The target was a DUF6957 domain-containing protein from Pseudomonas, and the starting design was a nanobody. Every structure and binding outcome here was computed, and none was measured.

Target sequence: MLDDTGVPLNGSSEDVEVLKNHLLEKYPRKPFCLVEEWTIFRADVSHTDLEKIEKAGHEPLFVFAHKVVHDSRSRFQPGDWVRSSMAISFDGVMFETKNTVYALMGGGQERLANLKTIFSFF

Starting nanobody: QVQLQESGGGLVQAGGSLRLSCKASGIDLSIFILTWYRQAPGKERELVALIDDGGDSLTVDSVKGRFTISRDNVQNTVYLEMNNLKPEDTAVYYCNAEDFDSFRSYWGQGTQVTVSS

The two are predicted to dock like this:
């Protein structure tokens, strides 16, 4: 784990069951994953790569979480860690990738990091 | 039974080119994020390039403009086209496949690339 803390952020403070119901209503066909102890990595990429990412409909963001609380498809077990694929959207609580919506629970942080750092967790 | 098998490595002169392949069996790569890593002697394994399941790719700065990652979902294969090779590119190259944002992660055995000056 990195020693340097980033910019503090707050995710959802809603109860787990309330949050699950909201996700099922908004994303009835898409997997979702409730996570705690998360970090948003903003990828430090070249201007050319940023343009490519944005043209593809993505944001240069990844989320890493130390603790899965619940996964709607039982792909992860409670307590597993996860590193997301690149975001297609992020509204401060819901971090959506192509395959999953991550609901960010409790406190977390945002950090700038290069790709080597983001993909050093494995 | 899942296997990823790299091929295409070897010895090449500086300025030369190689194309690495990584063919999968036992899984369908089409839903996976595919990544090439490399590990030089005495160094940690490091990211080289990635390509997501939609075909969007990124490369690290040290190989930008020289290496291109691509995927062929019909052949169940990921490629790394390496051009203008330099001695510092000498390493064992590993392919990796991850689905569902690190839910399942598979590694190949690696292929040696040696670039002589």
């Amino acid at each position: 784990m990195l020693d340097d803390t980033g910019v503090p952020l707050n995710g959802s403070s809603e109860d787990v069951e309330v949050l699950k119901n909201h996700l099922l209503e908004k994303y009835p066909r898409k997997p979702f994953c409730l996570v705690e102890e998360w970090t948003i990595f903003r990828a430090d990429v070249s201007h050319t790569d940023l343009e490519k990412i944005e043209k593809a409909g993505h944001e240069p963001l990844f989320v890493f979480a130390h603790k899965v609380v619940h996964d709607s498809r039982s792909r992860f077990q409670p307590g597993d860690w996860v590193r997301s694929s690149m975001a297609i959207s992020f509204d401060g609580v819901m971090f959506e990738t192509k395959n999953t919506v991550y609901a960010l629970m409790g406190g977390g942080q945002e950090r700038l990091a290069n790709l080597k750092t983001i993909f050093s967790f494995f | 039974q899942v296997q990823l098998q790299e091929s295409g490595g070897g010895l090449v002169q500086a300025g030369g080119s190689l194309r690495l392949s990584c063919k999968a069996s036992g899984i369908d790569l089409s839903i996976f994020i595919l990544t090439w890593y490399r590990q030089a002697p005495g160094k940690e394994r490091e990211l080289v390039a990635l390509i997501d399941d939609g075909g969007d790719s990124l490369t690290v700065d040290s190989v930008k403009g020289r290496f291109t990652i691509s995927r062929d979902n019909v052949q169940n294969t990921v490629y790394l086209e390496m051009n203008n090779l330099k001695p510092e590119d000498t390493a064992v190259y590993y392919c990796n496949a991850e689905d569902f944002d690190s839910f399942r992660s598979y590694w190949g055995q690696g292929t040696q690339v040696t670039v002589s000056s």

Residues are numbered sequentially along each chain, without an antibody numbering scheme.

The nanobody sat on the target using both framework and loops. Its Tyr37, Leu47, Leu50, Leu58 and Trp107 covered a greasy surface formed by target Ile53, Leu115, Phe119 and Phe122. In CDR3, Asp101 hydrogen-bonded to target Ser85, Thr97 and Tyr102, while Phe103 lay against target Arg75 and Phe76. Salt bridges joined binder Glu46, Asp53, Lys64 and Glu98 to target Lys116, Lys98, Asp49 and Arg83, respectively.

## Round 1: L50F

L50F made the modelled interaction much weaker, and the starting design was kept. Binder Leu50, in CDR2, had rested on target Phe119. With phenylalanine there, no reliable pose emerged, so the ring may have been too bulky for this spot.

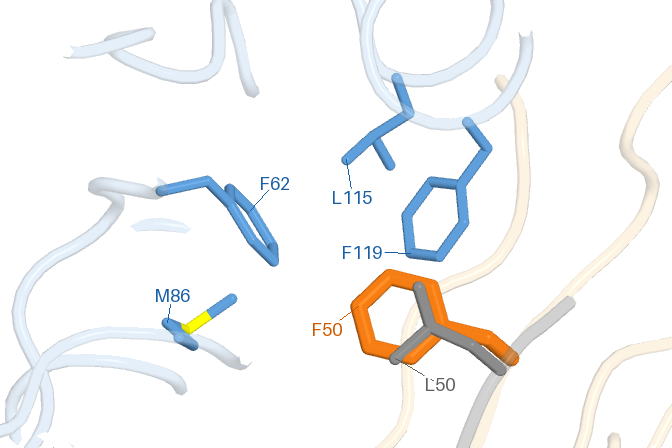
L50F near target Phe62, Met86, Leu115 and Phe119, with the old side chain gray, the new one orange and target residues blue. Here and below, any dashes link polar atoms that lie close in one sampled model; only those that persist from model to model count as bonds in the text.

## Round 2: F100D

With F100D, the modelled interaction got stronger, giving a new best design so far. In CDR3, Phe100 had only leaned on target Asn99. Aspartate kept that contact and added a hydrogen bond, suggesting that a small polar group suited this polar loop better than a ring.

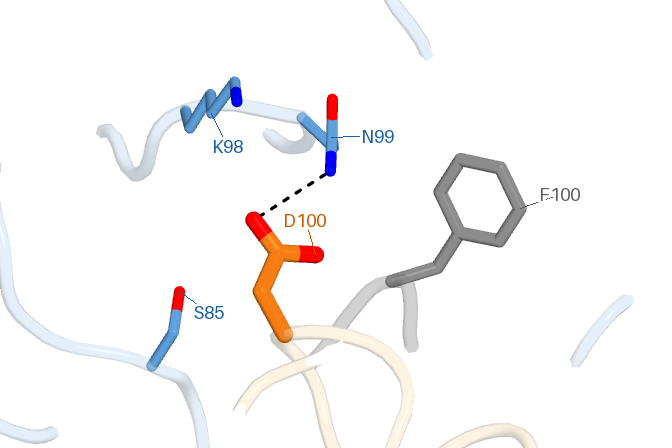
F100D, overlaid near target Ser85, Lys98 and Asn99.

## Round 3: L58Y+D101L

L58Y+D101L sharply weakened the modelled interaction and was dropped. Binder Leu58 had fitted against target Asp49, Ile53 and Leu115, while Asp101 had hydrogen-bonded to target Ser85, Thr97, Thr100 and Tyr102. The variant had no dependable pose. Tyrosine might have crowded the first site, and leucine's side chain cannot hydrogen-bond at the second; either could have been responsible.

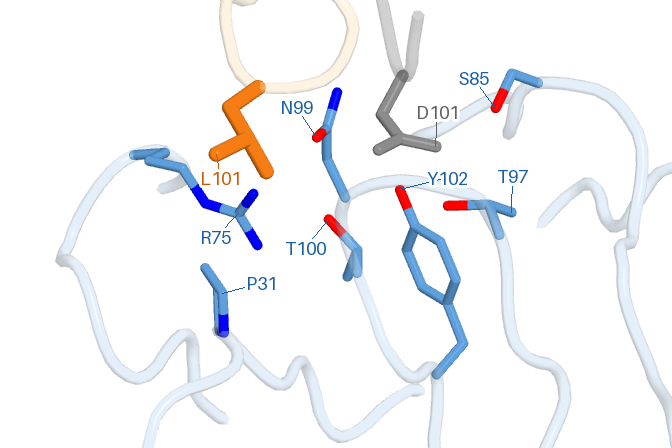
D101L laid onto the earlier pose, near target Ser85, Thr97, Thr100 and Tyr102.

## Round 4: F32V+F103W

F32V+F103W greatly strengthened the modelled interaction, and both mutations were carried forward. Binder position 32, in CDR1, made no lasting target contact before or after. Where Phe103 now touched only target Arg75, tryptophan also reached Phe76 and hydrogen-bonded to the Arg75 backbone, as its ring NH allows. Binder Ile33 also settled against target Ser85. This round could not divide the credit between the mutations.

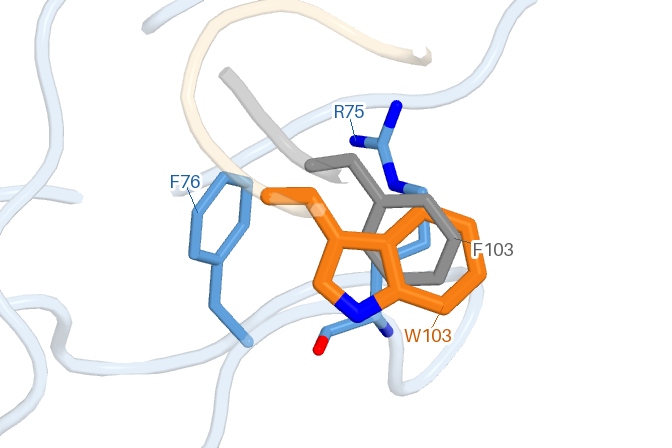
F103W beside target Arg75 and Phe76.

## Round 5: L29E+W103G

The modelled interaction became far weaker with L29E+W103G, and neither was kept. Glu29 gave CDR1 a backbone hydrogen bond to target Asn99, where leucine had made no steady contact. Glycine, lacking a side chain, gave up Trp103's hold on target Arg75 and Phe76. That loss was the likelier cause, though the mutations came together.

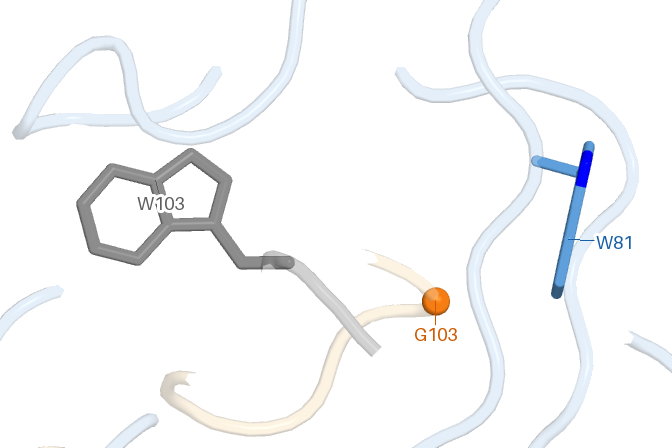
W103G, overlaid near target Trp81.

## Round 6: D52Q+S102I

D52Q+S102I left the modelled interaction about the same and was not adopted. Binder Gln52 lost aspartate's hydrogen bond to the target Met86 backbone, but lay against Met86 and His58. Binder Ser102 had touched target Trp81 and hydrogen-bonded to the Arg83 backbone, whereas isoleucine only grazed target Arg75. Either those bonds mattered little, or gains elsewhere offset them.

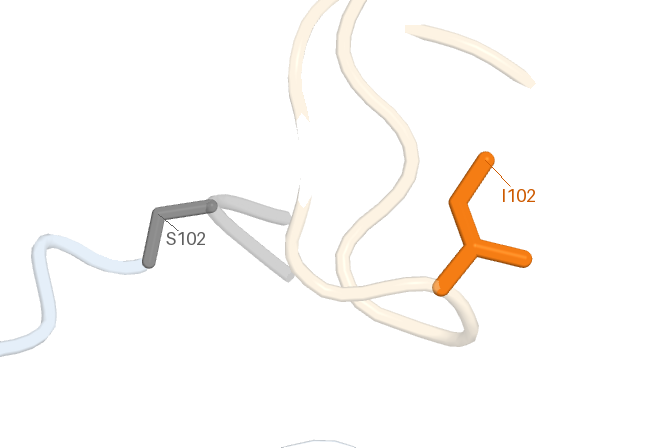
S102I in overlay, with no target residue close enough to draw.

## Round 7: D52L+S105F

After D52L+S105F, the modelled interaction was stronger, and this became the best design so far. Binder Leu52 exchanged aspartate's hydrogen bond for packing against target Lys52, Ile53 and Met86. In CDR3, Phe105 reached target Phe122, where serine had made no lasting contact. Both plausibly buried more greasy surface, but neither was tested alone.

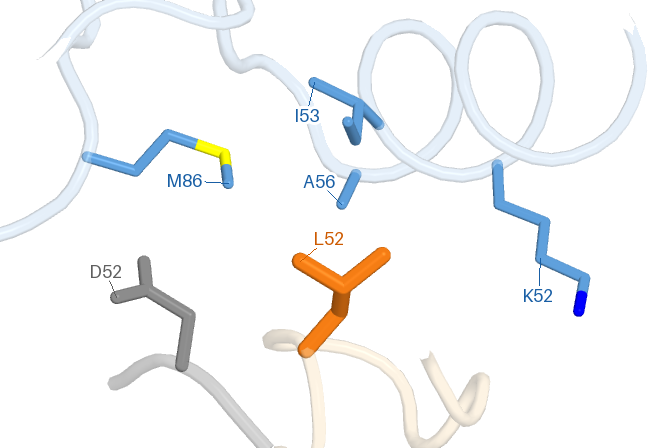
D52L, overlaid among target Lys52, Ile53, Ala56 and Met86.

## Round 8: G54S+W103G

G54S+W103G produced a much weaker modelled interaction and was discarded. Ser54, in CDR2, met target Ala56, a contact glycine had lacked. Binder Gly103, however, merely brushed target Phe76, losing tryptophan's packing and its hydrogen bond to target Arg75.

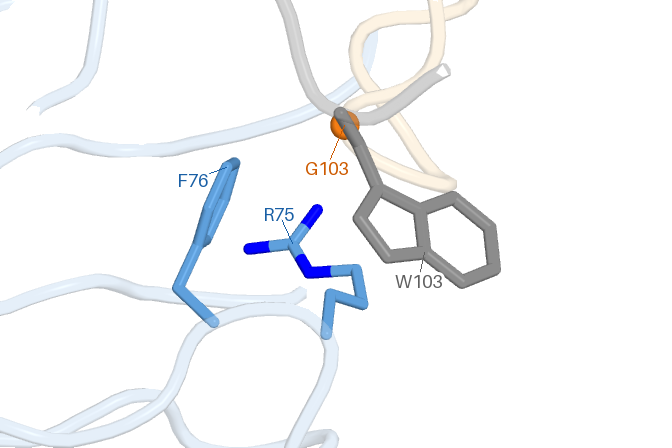
W103G beside target Arg75 and Phe76.

## Round 9: G54S

G54S alone made no real difference to the modelled interaction, so it was left out. The binder's serine again touched target Ala56, with no evident benefit. This pointed to W103G as the cause of the previous round's large loss.

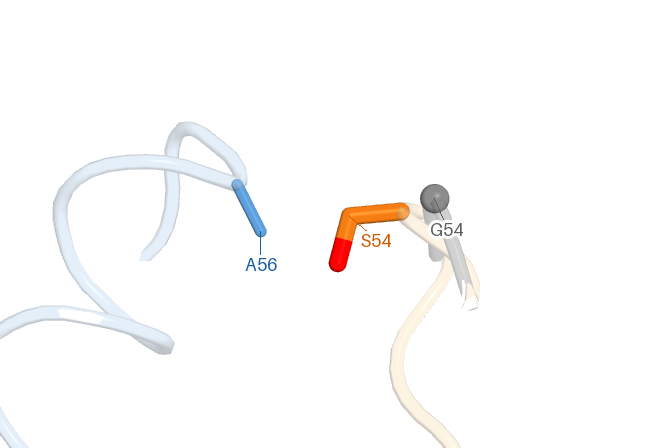
G54S beside target Ala56.

## Round 10: S57A+W103G

With S57A+W103G, the modelled interaction weakened greatly, and the pair was dropped. Binder Ser57 had made a backbone hydrogen bond to target Lys52, which alanine hardly contacted. Gly103 only skimmed target Arg75 and Phe76. The missing ring could probably explain the loss, leaving alanine's own effect unknown.

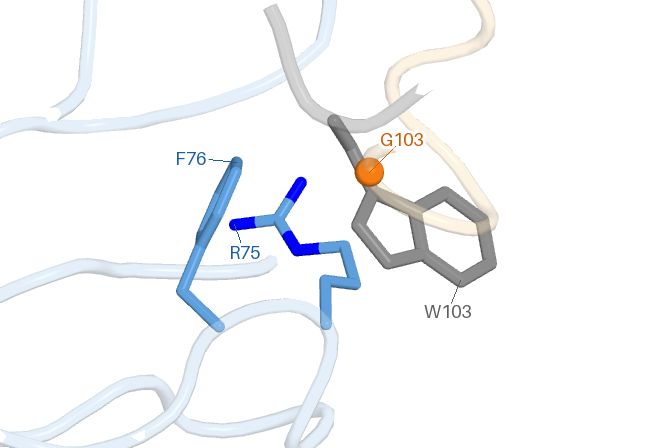
W103G next to target Arg75 and Phe76.

## Round 11: D100F+D101S

D100F+D101S weakened the modelled interaction and was not kept. The pose shifted. Binder Asp100 had by now been resting on target Arg75; the restored phenylalanine made a backbone hydrogen bond there and touched target Ser85 and Asn99. Binder Ser101 lost aspartate's hydrogen bonds to target Ser85 and Tyr102, perhaps being too short and lacking the carboxylate. Since aspartate had already beaten phenylalanine at position 100, both mutations may have contributed.

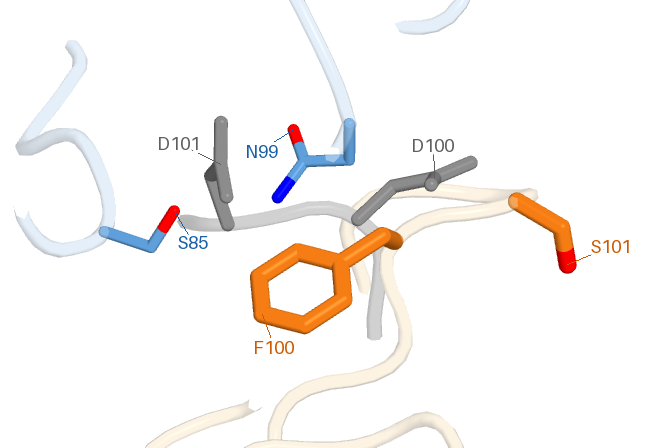
D100F+D101S, overlaid near target Ser85 and Asn99.

## Round 12: D56V

The modelled interaction was essentially unchanged by D56V, which was set aside. In CDR2, Asp56 had lain against target Lys52 and formed a salt bridge with Lys55. Valine retained only the packing, so that salt bridge appeared dispensable.

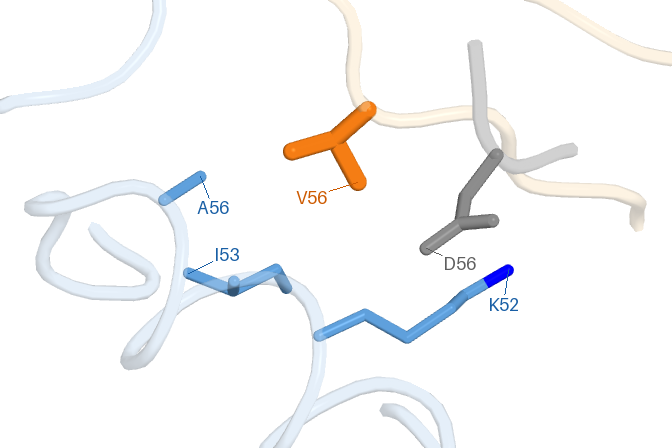
D56V, overlaid near target Lys52, Ile53 and Ala56.

## Round 13: W103F

W103F kept the modelled interaction roughly level, and tryptophan stayed. Binder Phe103 still covered target Arg75 and Phe76, without the hydrogen bond. Taken with the glycine variants, this suggested that the aromatic ring was what counted. It also cast doubt on tryptophan as the source of round 4's gain: F32V may have helped indirectly, though the contacts do not show how.

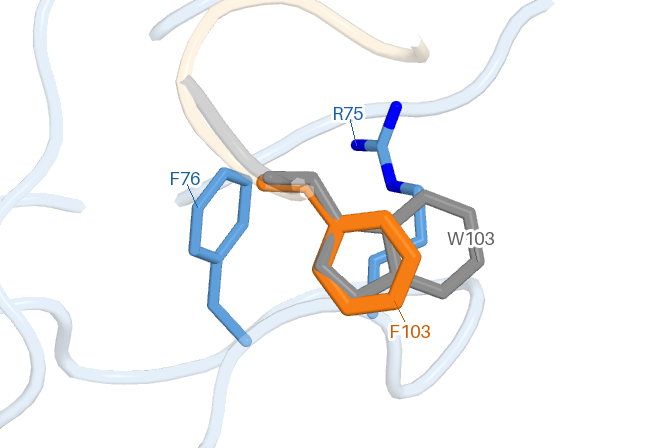
W103F against target Arg75 and Phe76.

## Round 14: D53A

D53A gave a weaker modelled interaction, so aspartate remained. Binder Asp53 had hydrogen-bonded to target His58 and formed a salt bridge with target Lys98. Alanine could do neither and scarcely reached Lys98. The lost polar contacts probably explained the result, although neighbouring binder Leu52 also slipped off target Lys52 and Ile53.

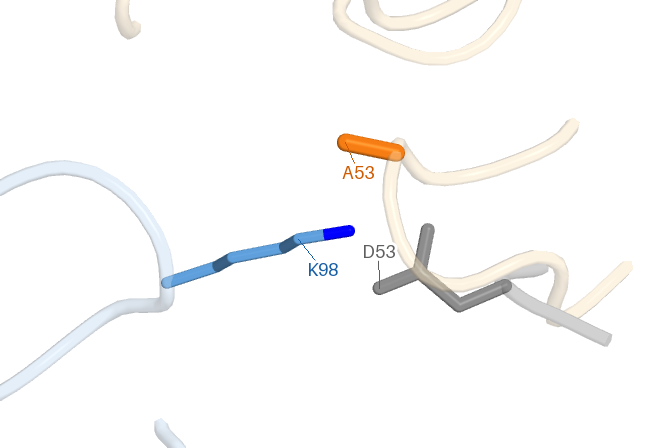
D53A, overlaid near target Lys98.

## Round 15: D56A+F105L

The modelled interaction got weaker with D56A+F105L, and both were discarded. Binder Ala56 still touched target Lys52 but lost the salt bridge to Lys55. Binder Leu105 made only glancing contact with target Phe122, where phenylalanine had packed. Because valine had shed the same salt bridge without cost, the missing ring was the likelier cause, though it was not isolated.

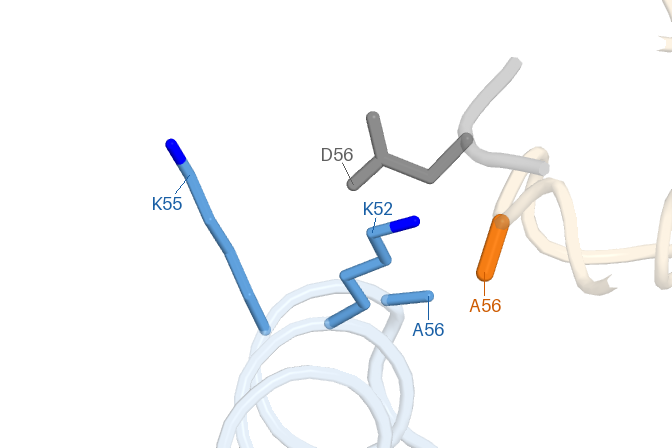
D56A near target Lys52, Lys55 and Ala56.

## Round 16: S57Q+S102L

S57Q+S102L brought no clear change in the modelled interaction and was not adopted. Binder Gln57 preserved the backbone hydrogen bond to target Lys52. Binder Leu102 lost serine's contacts with target Trp81 and Arg83. The pose shifted, and new contacts, including binder Ile33 against target His58 and Met86, may have compensated.

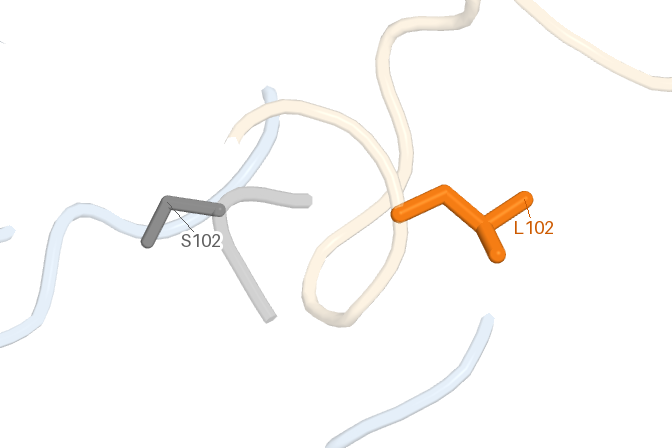
S102L in overlay, with no target residue near enough to draw.

## The final design and its target

The best design overall came from round 7 and carried F32V+D52L+F100D+F103W+S105F. Its modelled interaction was far stronger than the starting design's, and its interface was confidently predicted.

Final nanobody: QVQLQESGGGLVQAGGSLRLSCKASGIDLSIVILTWYRQAPGKERELVALILDGGDSLTVDSVKGRFTISRDNVQNTVYLEMNNLKPEDTAVYYCNAEDDDSWRFYWGQGTQVTVSS

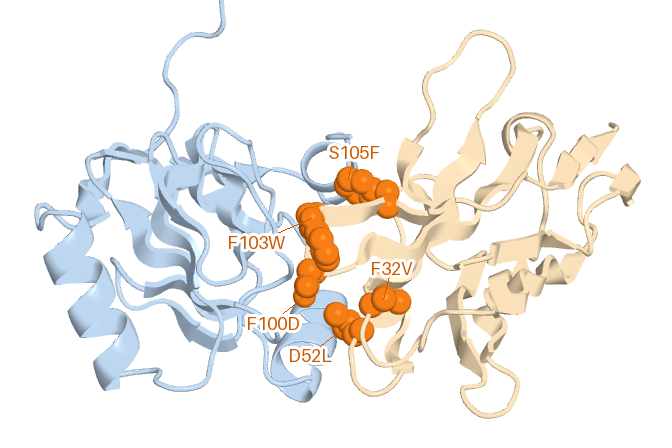
The final complex, with the target pale blue, the binder pale orange and the side chains that differ from the start as orange spheres.

The predictions favored an aromatic ring at binder position 103, either tryptophan or phenylalanine, over target Arg75 and Phe76. They also favored broad hydrophobic cover of target Ile53, Met86, Leu115, Phe119 and Phe122. Binder leucines at 47, 50, 52 and 58 supplied it, along with Tyr37, Phe105 and Trp107, though of these only Leu50 was changed on its own.

Near target His58, Lys98 and Asn99, the predictions preferred aspartate at binder positions 53 and 100. Binder Asp101, hydrogen-bonded to target Ser85 and Tyr102, also looked worth keeping, although it was only replaced in paired mutations. Binder positions 54 and 56 tolerated the single changes tried, and 102 seemed flexible within pairs.

The predictions argued most clearly against glycine at binder position 103, phenylalanine at 50 and alanine at 53. Overall, they favored snug greasy side chains on the target's hydrophobic patches, with short acidic ones beside its polar groups.